The target is a cystatin domain-containing protein from an unclassified Sphingomonas, possibly just one domain of it. The site spans a helical stretch, neighbouring strands and their loops, and the binder is an antibody Fv.

Target: MRLVLASVAATLMFATAAQAQDAPAPVVGGFSATEATPEVTKAAEFALGELKIPADQLDRVEDVEKQVVAGMNYRFTLVLKDGHKWKVQVWAKLDRSYELTHSEEVHAH

Starting design: VH: EVQLVESGGGLVQPGKSLKLSCEASGFTFSDYLMHWVRQAPGRGLESVAYIDYFGKLKKYADAVKGRFTVSRDNAKNLLFLQMNILKSEDTAMYYCARDAFLIDYWGQGTMVTVSS VL: DIQMTQSPSSLPASLGDRVTINCQASQDISKYLNWYQQKPGKAPKLLIYYANRLADGVPSRFSGSGSGRDSSFTISSLESEDIGSYYCQQDKTPSVTFGPGTKLEIK

Modelled complex:
């Protein structure tokens, strides 16, 4: 009985981890987490240019996600050196042009 | 580890056909556009073929249009190049390369020699 | 297609030299230009992307600059392992194209 309870508890933790591996798919469908790769850096520099923010004000990108479309959607948070944040989405099109499709300044503390 | 491994090269006579394969591993293959790039002995790099995520958009160098067909099987992580009506000027090392709006990794190549 | 040129085609240089390779596009490519190194008998390797960004693991003696039609690639102090061919490549368009290459040799 005690070993079965420990197995049930471990199963619940494993089921919780398995449900976390099934991270809630957004209703918008198909976005998945990814690394801040060189291609994300290119998309970030494009977004900064559209926002008229000098590239040297960028500290890092966070929360990088991608979605295959007719091209690639990248969404991520630009974290600036002064602490300001922008949530953005960039569409890298199959013709290799870029479009900023969403931007939202996050009013951080 | 990211890997791209080309195979299927060899010595063939002009007018014959050959099919190249590229096996991908260590990354999500269906997230990448793919290229075939060739290099004739002692020469530079030349784009041959390009294919999008699902094989819907394909592009070819003028020298190979109508003779070469690029395709992919995302379930098997395979890229293919069907080469028909081979000519001596098709003699080259053939590389596959992955592209996520940047070509950042290349296979080691497979040699194709077209000779009488 | 966008035509790419490089100069010089062959570059003999001594260890410790600063070497510069130039690349020109037939039309404006903004910063959508990459540099690849190909050592003898090996596949090309990405060194510089987006005109001036170093790829991961690439030594800081390599650098790139430029925008528009003109770009350059520099090795600040040549080392023996830098022997090989260097290619610029535009990725502004889906029909990516390469420069003809520069063969770098230690004299």
């Amino acid at each position: 009985m005690r070993l079965v309870l420990a197995s049930v508890a471990a199963t619940l933790m494993f089921a919780t981890a398995a449900q976390a591996q099934d991270a809630p798919a957004p209703v918008v469908g198909g976005f998945s987490a990814t690394e801040a790769t060189p291609e994300v850096t290119k998309a970030a520099e494009f977004a900064l240019g559209e926002l008229k923010i000098p590239a040297d004000q960028l500290d890092r990108v966070e929360d990088v996600e991608k979605q295959v479309v007719a091209g690639m959607n990248y969404r991520f948070t630009l974290v600036l050196k002064d602490g300001h944040k922008w949530k953005v989405q960039v569409w890298a099109k199959l013709d290799r042009s870029y479009e900023l499709t969403h931007s939202e300044e996050v009013h951080a503390h | 580890e990211v890997q791209l491994v080309e195979s299927g090269g060899g010595l063939v006579q002009p007018g014959k056909s050959l099919k190249l394969s590229c096996e991908a591993s260590g990354f999500t293959f269906s997230d990448y556009l793919m290229h075939w790039v060739r290099q004739a002995p002692g020469r530079g790099l030349e784009s041959v073929a390009y294919i999008d995520y699902f094989g819907k958009l394909k592009k070819y160098a003028d020298a190979v249009k109508g003779r070469f067909t690029v395709s992919r099987d995302n379930a098997k992580n395979l890229l293919f190049l069907q080469m028909n009506i081979l000519k001596s000027e098709d003699t080259a090392m053939y590389y596959c390369a992955r592209d996520a709006f940047l070509i950042d990794y290349w296979g080691q190549g497979t040699m194709v020699t077209v000779s009488s | 297609d966008i035509q790419m040129t490089q100069s010089p085609s062959s570059l003999p240089a001594s260890l410790g030299d600063r070497v510069t390779i130039n690349c020109q596009a037939s039309q404006d490519i903004s910063k959508y230009l990459n540099w690849y190194q190909q050592k003898p008998g090996k596949a090309p390797k990405l060194l510089i992307y987006y005109a001036n960004r170093l790829a991961d693991g690439v030594p800081s003696r390599f650098s790139g600059s430029g925008s528009g039609r003109d770009s350059s690639f520099t090795i600040s102090s040549l080392e023996s392992e830098d022997i090989g061919s260097y290619y610029c490549q535009q990725d502004k368009t889906p029909s990516v194209t390469f420069g003809p290459g520069t063969k770098l040799e230690i004299k």

Numbering runs sequentially along each chain; binder residues carry VH or VL, and unprefixed residues are the target's. The complexes are computer models, so every binding outcome is a prediction, not a measurement.

The first variant combines VH Y50F/Y53K with VL Y50K/D91N. VH Y50 grazes L94, VH Y53 rests on V68, G71 and M72, VL Y50 lies against K42 and E45, and VL D91 forms salt bridges with K42 and R96. This binder is predicted to badly underperform the starting design, with no reliable pose. Removing an acid and adding lysines near basic target residues may be responsible.

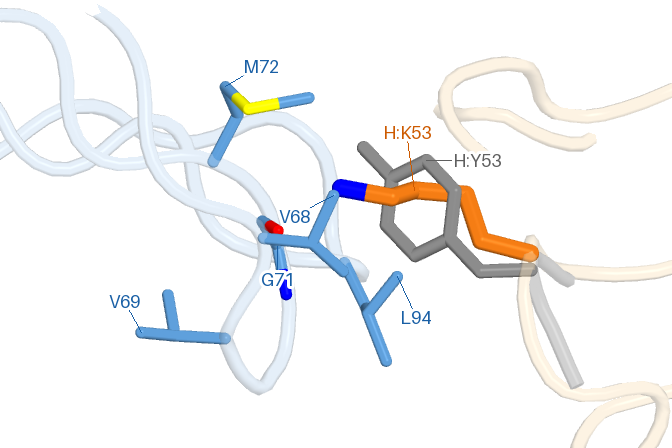
VH Y53K near target V68, G71 and M72, with the old side chain gray, the new one orange and target residues blue. In every panel, a dashed line is a polar contact in that particular model; the text follows the consensus of the predictions, so the two can differ.

VL A55I replaces an alanine that makes no lasting target contact. The predicted effect on affinity is beneficial, and this becomes the running best. The isoleucine reaches P38, probably burying nonpolar surface that alanine is too short to cover.

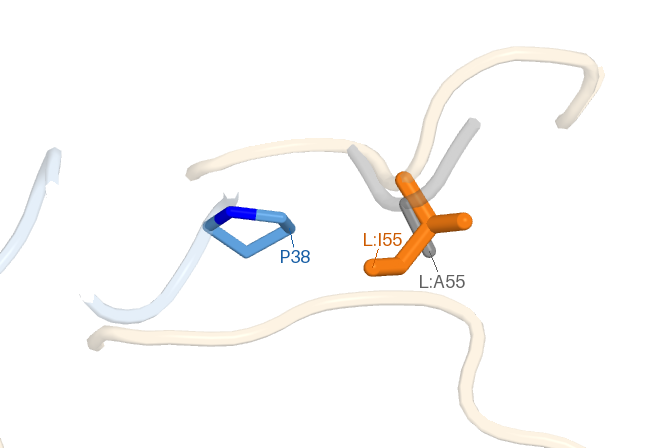
VL A55I beside target P38.

Next comes VH D99P/F101V with VL T93H. VH D99 pairs with R96, and VL T93 brushes D95 and R96. VH F101 sits among G71, M72, A92, K93 and R96, with backbone hydrogen bonds to K42 and R96. The predicted outcome for target engagement is a large loss, and the model cannot place the binder confidently. Losing both a salt bridge and a well-surrounded ring is a plausible cause.

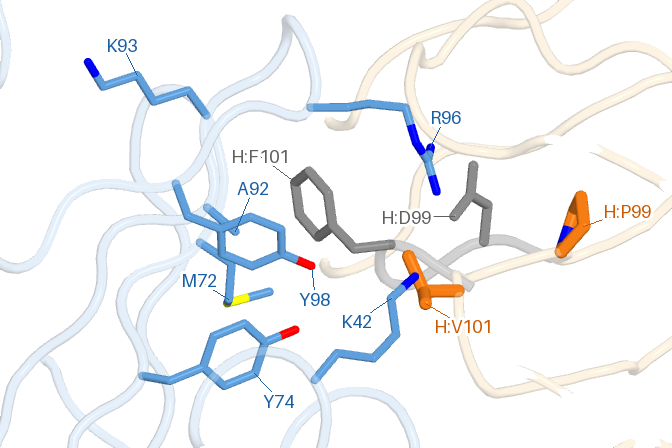
VH F101V/D99P among target K42, M72, A92, K93 and R96.

VH D31E/L57Y is tried with VL R53K/P94A. VH D31 pairs with K66, and VH L57 skims L94. VL R53 contacts T41 and bridges to E45, while VL P94 rests on D95 and R96. This binder is expected to outbind the running best and replaces it.

Both salt bridges survive. VH Y57 and VH D52 settle against L94, and VH Y50 hydrogen-bonds to its backbone, though VH F101 stops packing on R96. VL A94 makes a backbone-to-backbone hydrogen bond with D95; unlike proline, alanine has an amide hydrogen to donate. A better fit to this loop may explain the gain, but no swap can be credited alone.

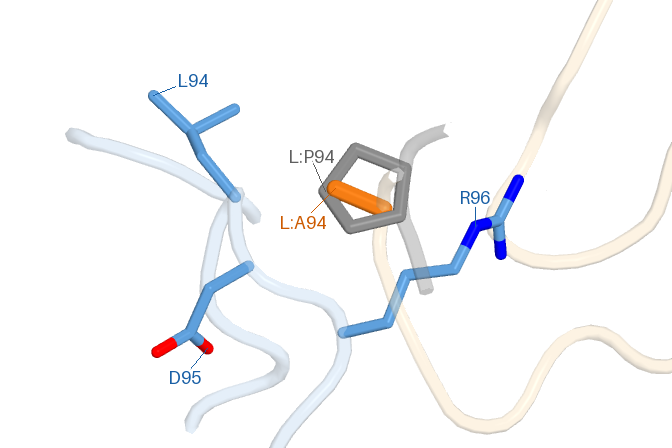
VL P94A beside target L94, D95 and R96.

In VH Y53H/K58I with VL S95P, only VH Y53 starts with steady contacts, covering V68, G71 and M72 and hydrogen-bonding to the G71 backbone. The computed effect on affinity is beneficial, so all three swaps are carried forward. VH H53 keeps only the packing on V68 and G71, the other two positions stay off the target, and VL A94 now reaches R96. These contacts do not readily explain the gain.

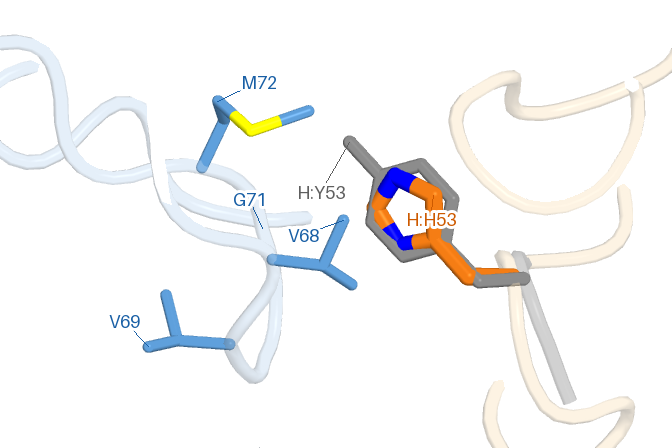
VH Y53H near target V68, G71 and M72.

VH E31G/Y57G comes with VL Y49K/T93I. VH E31 engages K66 and V68, VH Y57 covers L94, VL Y49 lies on P38 and K42, and VL T93 grazes D95 and R96. Predicted engagement falls sharply, leaving no dependable pose. The glycines strip away contacting side chains, and the new lysine may repel K42.

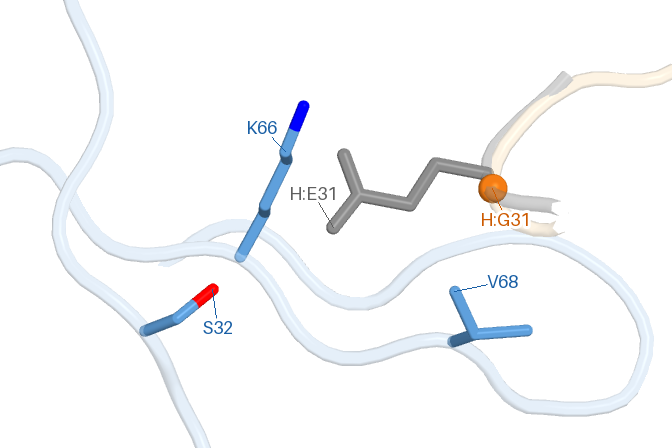
VH E31G near target S32, K66 and V68.

VH D52Q/F54E with VL Y50R alters residues that touch, respectively, L94, the V28 and V68 pair, and the K42 and E45 pair. The binder is predicted to fall far short of the running best. VH Q52 still meets L94, but VH E54 holds nothing steadily, and VH Y50 loses its hydrogen bond. VL R50 bridges to E45 but leaves K42, and VL K53 stops packing on E45. The new salt bridge apparently cannot repay the lost aromatic packing.

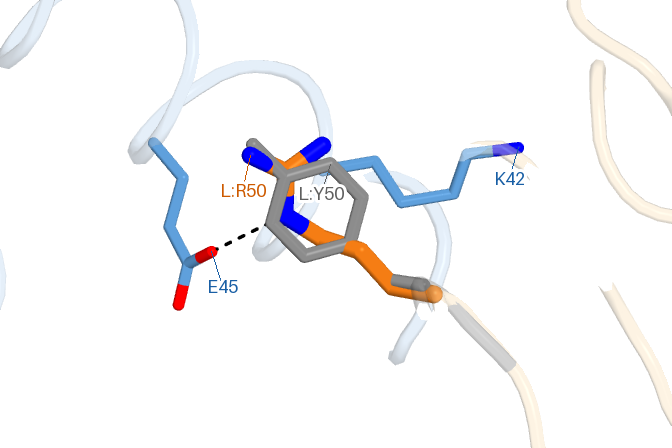
VL Y50R beside target K42 and E45.

Another variant joins VH D52N to VL Y32H/Y50H/T93Q. VH D52 touches L94 and VL T93 skims D95 and R96; the two tyrosines flank K42, with VL Y32 also on Y98 and VL Y50 on E45. The expected effect on affinity is detrimental. VH N52 only brushes L94, VL H32 keeps Y98 but loses K42, and VL Q93 stays peripheral. VL H50 retains K42 and hydrogen-bonds to E45, while VL K53 loses its packing there. Smaller rings may cover the helix less well.

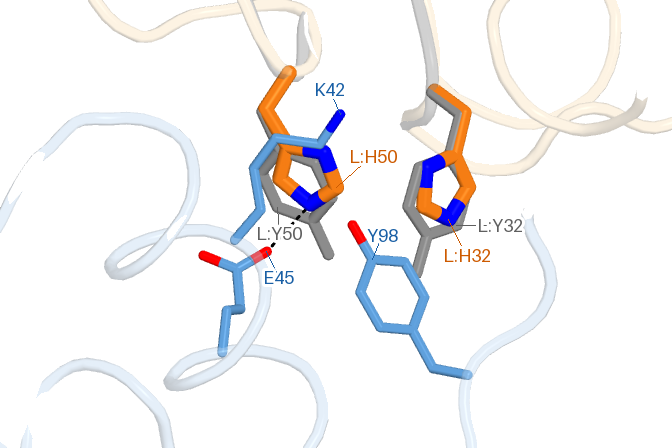
VL Y32H/Y50H around target K42, E45 and Y98.

VH A100I enlarges a residue that rests on E39. The predicted outcome is essentially no change, so alanine stays. Isoleucine keeps E39 and adds M72, suggesting spare room that brings little reward when filled.

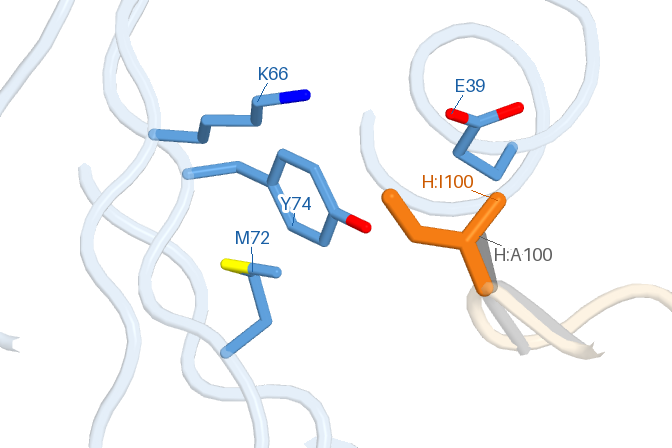
VH A100I near target E39, K66 and M72.

VH L33Y replaces a leucine in glancing contact with L94 and R96. This binder is predicted to underperform the running best. The tyrosine packs on L94 and hydrogen-bonds to its backbone, while VH Y50 loses its own bond there. VH H53 gains a bond to the G71 backbone, and VH F101 regains R96 packing. The contacts leave the decline unexplained, a reminder that more contacts need not mean a better design.

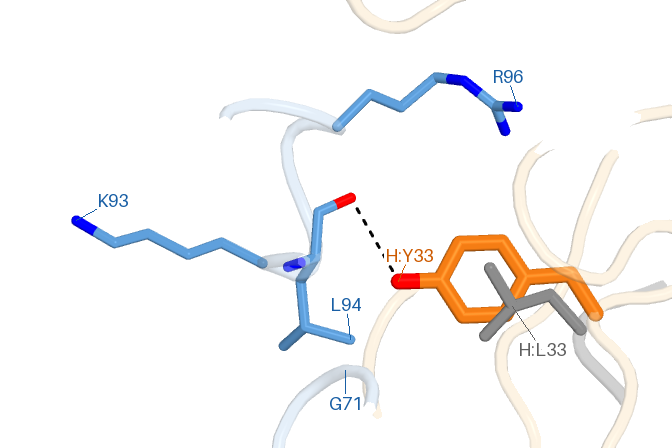
VH L33Y near target G71, L94 and R96.

VL Y49W changes the framework tyrosine lying on P38 and K42. The modelled effect on affinity is detrimental. Tryptophan keeps P38 but trades K42 for T41, and packing is lost between VH A100 and E39, VL K53 and E45, and VL I55 and P38. The larger ring probably nudges its neighbours off the helix.

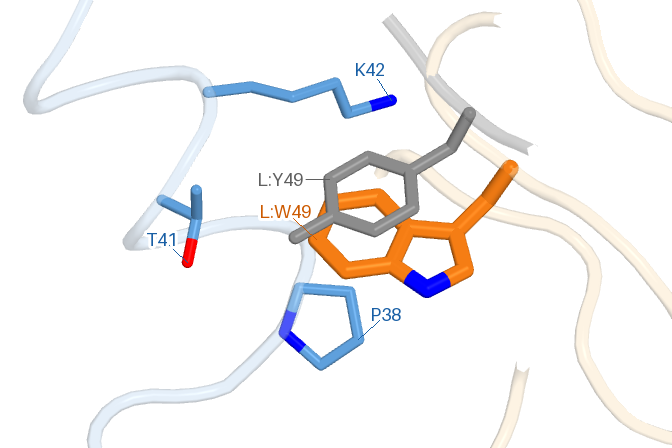
VL Y49W against target P38, T41 and K42.

VH E31D/L33D/L102W is paired with VL Y50N. VH E31 holds K66 and V68, and VL Y50 covers K42 and E45. VH L33 grazes L94 and R96, and VH L102 grazes P38, K42 and R96. The predicted result is a large loss of engagement, without a trustworthy pose. Since the starting design accommodates VH D31, suspicion falls more on the other swaps, which add charge, add bulk and remove a ring.

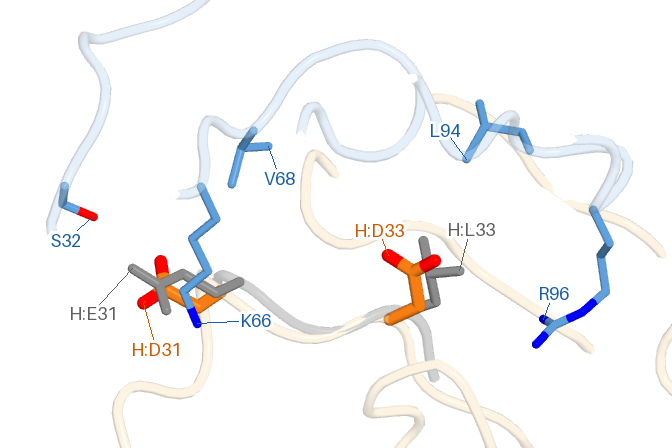
VH E31D/L33D near target K66, V68, L94 and R96.

In VH Y32F/A100F with VL Y32T, VH Y32 has no steady contact, VH A100 touches E39, and VL Y32 lies on K42 and Y98. The binder is expected to trail the running best by a wide margin. VH F32 stays clear, VH F100 adds K66 and M72, and VL T32 loses both partners. VL D91 regains a salt bridge to R96, but VH F101 loses its backbone bond there. The missing VL ring or crowding by VH F100 could be responsible.

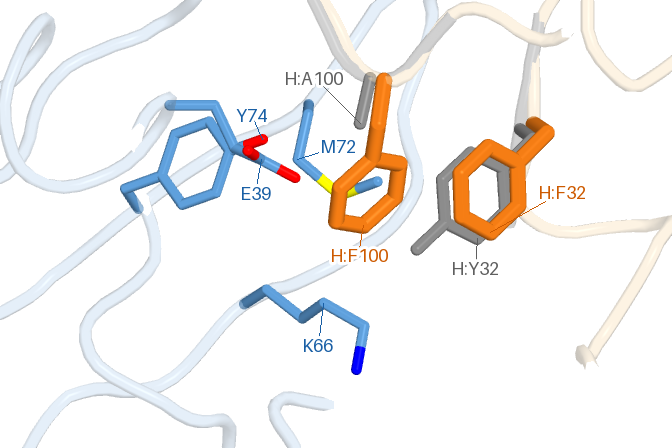
VH A100F/Y32F near target E39, K66 and M72.

VL Y32W puts a larger ring in place of the tyrosine on K42 and Y98. No real effect on affinity is expected, and tyrosine is retained. Tryptophan keeps both contacts, suggesting that either broad ring serves here.

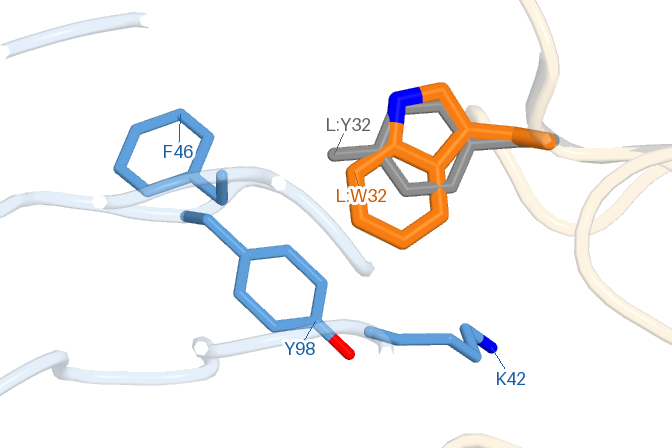
VL Y32W beside target K42, F46 and Y98.

VH Y57D exchanges a ring resting on L94 for a small acid. Predicted engagement is about unchanged, and the running best stands. Aspartate still touches L94, although VH Y50 loses its bond to that backbone. Neither the ring nor that bond seems essential.

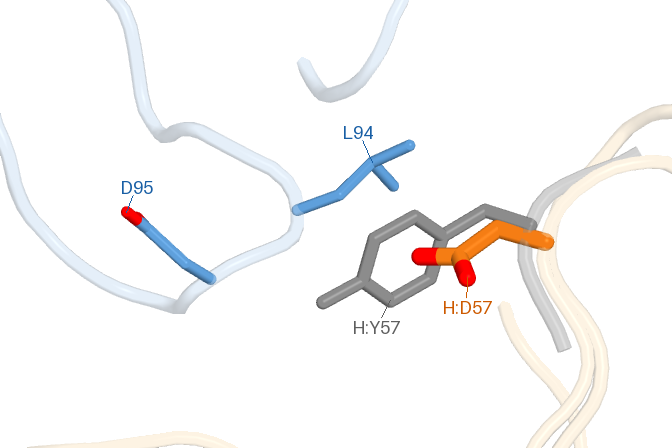
VH Y57D near target L94 and D95.

The best design overall carries VH D31E/Y53H/L57Y/K58I and VL R53K/A55I/P94A/S95P. It has a confidently modelled interface and is predicted to bind far better than the start.

Final design: VH: EVQLVESGGGLVQPGKSLKLSCEASGFTFSEYLMHWVRQAPGRGLESVAYIDHFGKYIKYADAVKGRFTVSRDNAKNLLFLQMNILKSEDTAMYYCARDAFLIDYWGQGTMVTVSS VL: DIQMTQSPSSLPASLGDRVTINCQASQDISKYLNWYQQKPGKAPKLLIYYANKLIDGVPSRFSGSGSGRDSSFTISSLESEDIGSYYCQQDKTAPVTFGPGTKLEIK

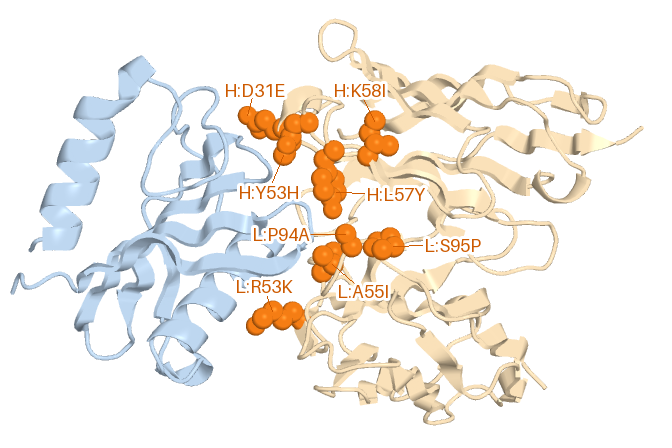
The final complex, with target pale blue, binder pale orange and side chains changed from the start as orange spheres.

Along the target's helix, the predictions favor a nonpolar side chain at VL 55 against P38, tyrosine over tryptophan at VL 49, and tyrosine or tryptophan at VL 32 against K42 and Y98. Evidence from combined swaps also supports tyrosine at VL 50, phenylalanine at VH 101 against M72 and A92, and rings at VH 53 and VH 54 over V68.

The favored designs keep complementary charges: acids at VH 31, VH 99 and VL 91 for K66, R96 and K42, and a base at VL 53 for E45. Alanine at VL 94 allows backbone pairing with D95, while VH 57 and VH 100 tolerate some variation. The predictions argue against tyrosine at VH 33 and, less directly, against replacing the contacting rings with small or charged side chains.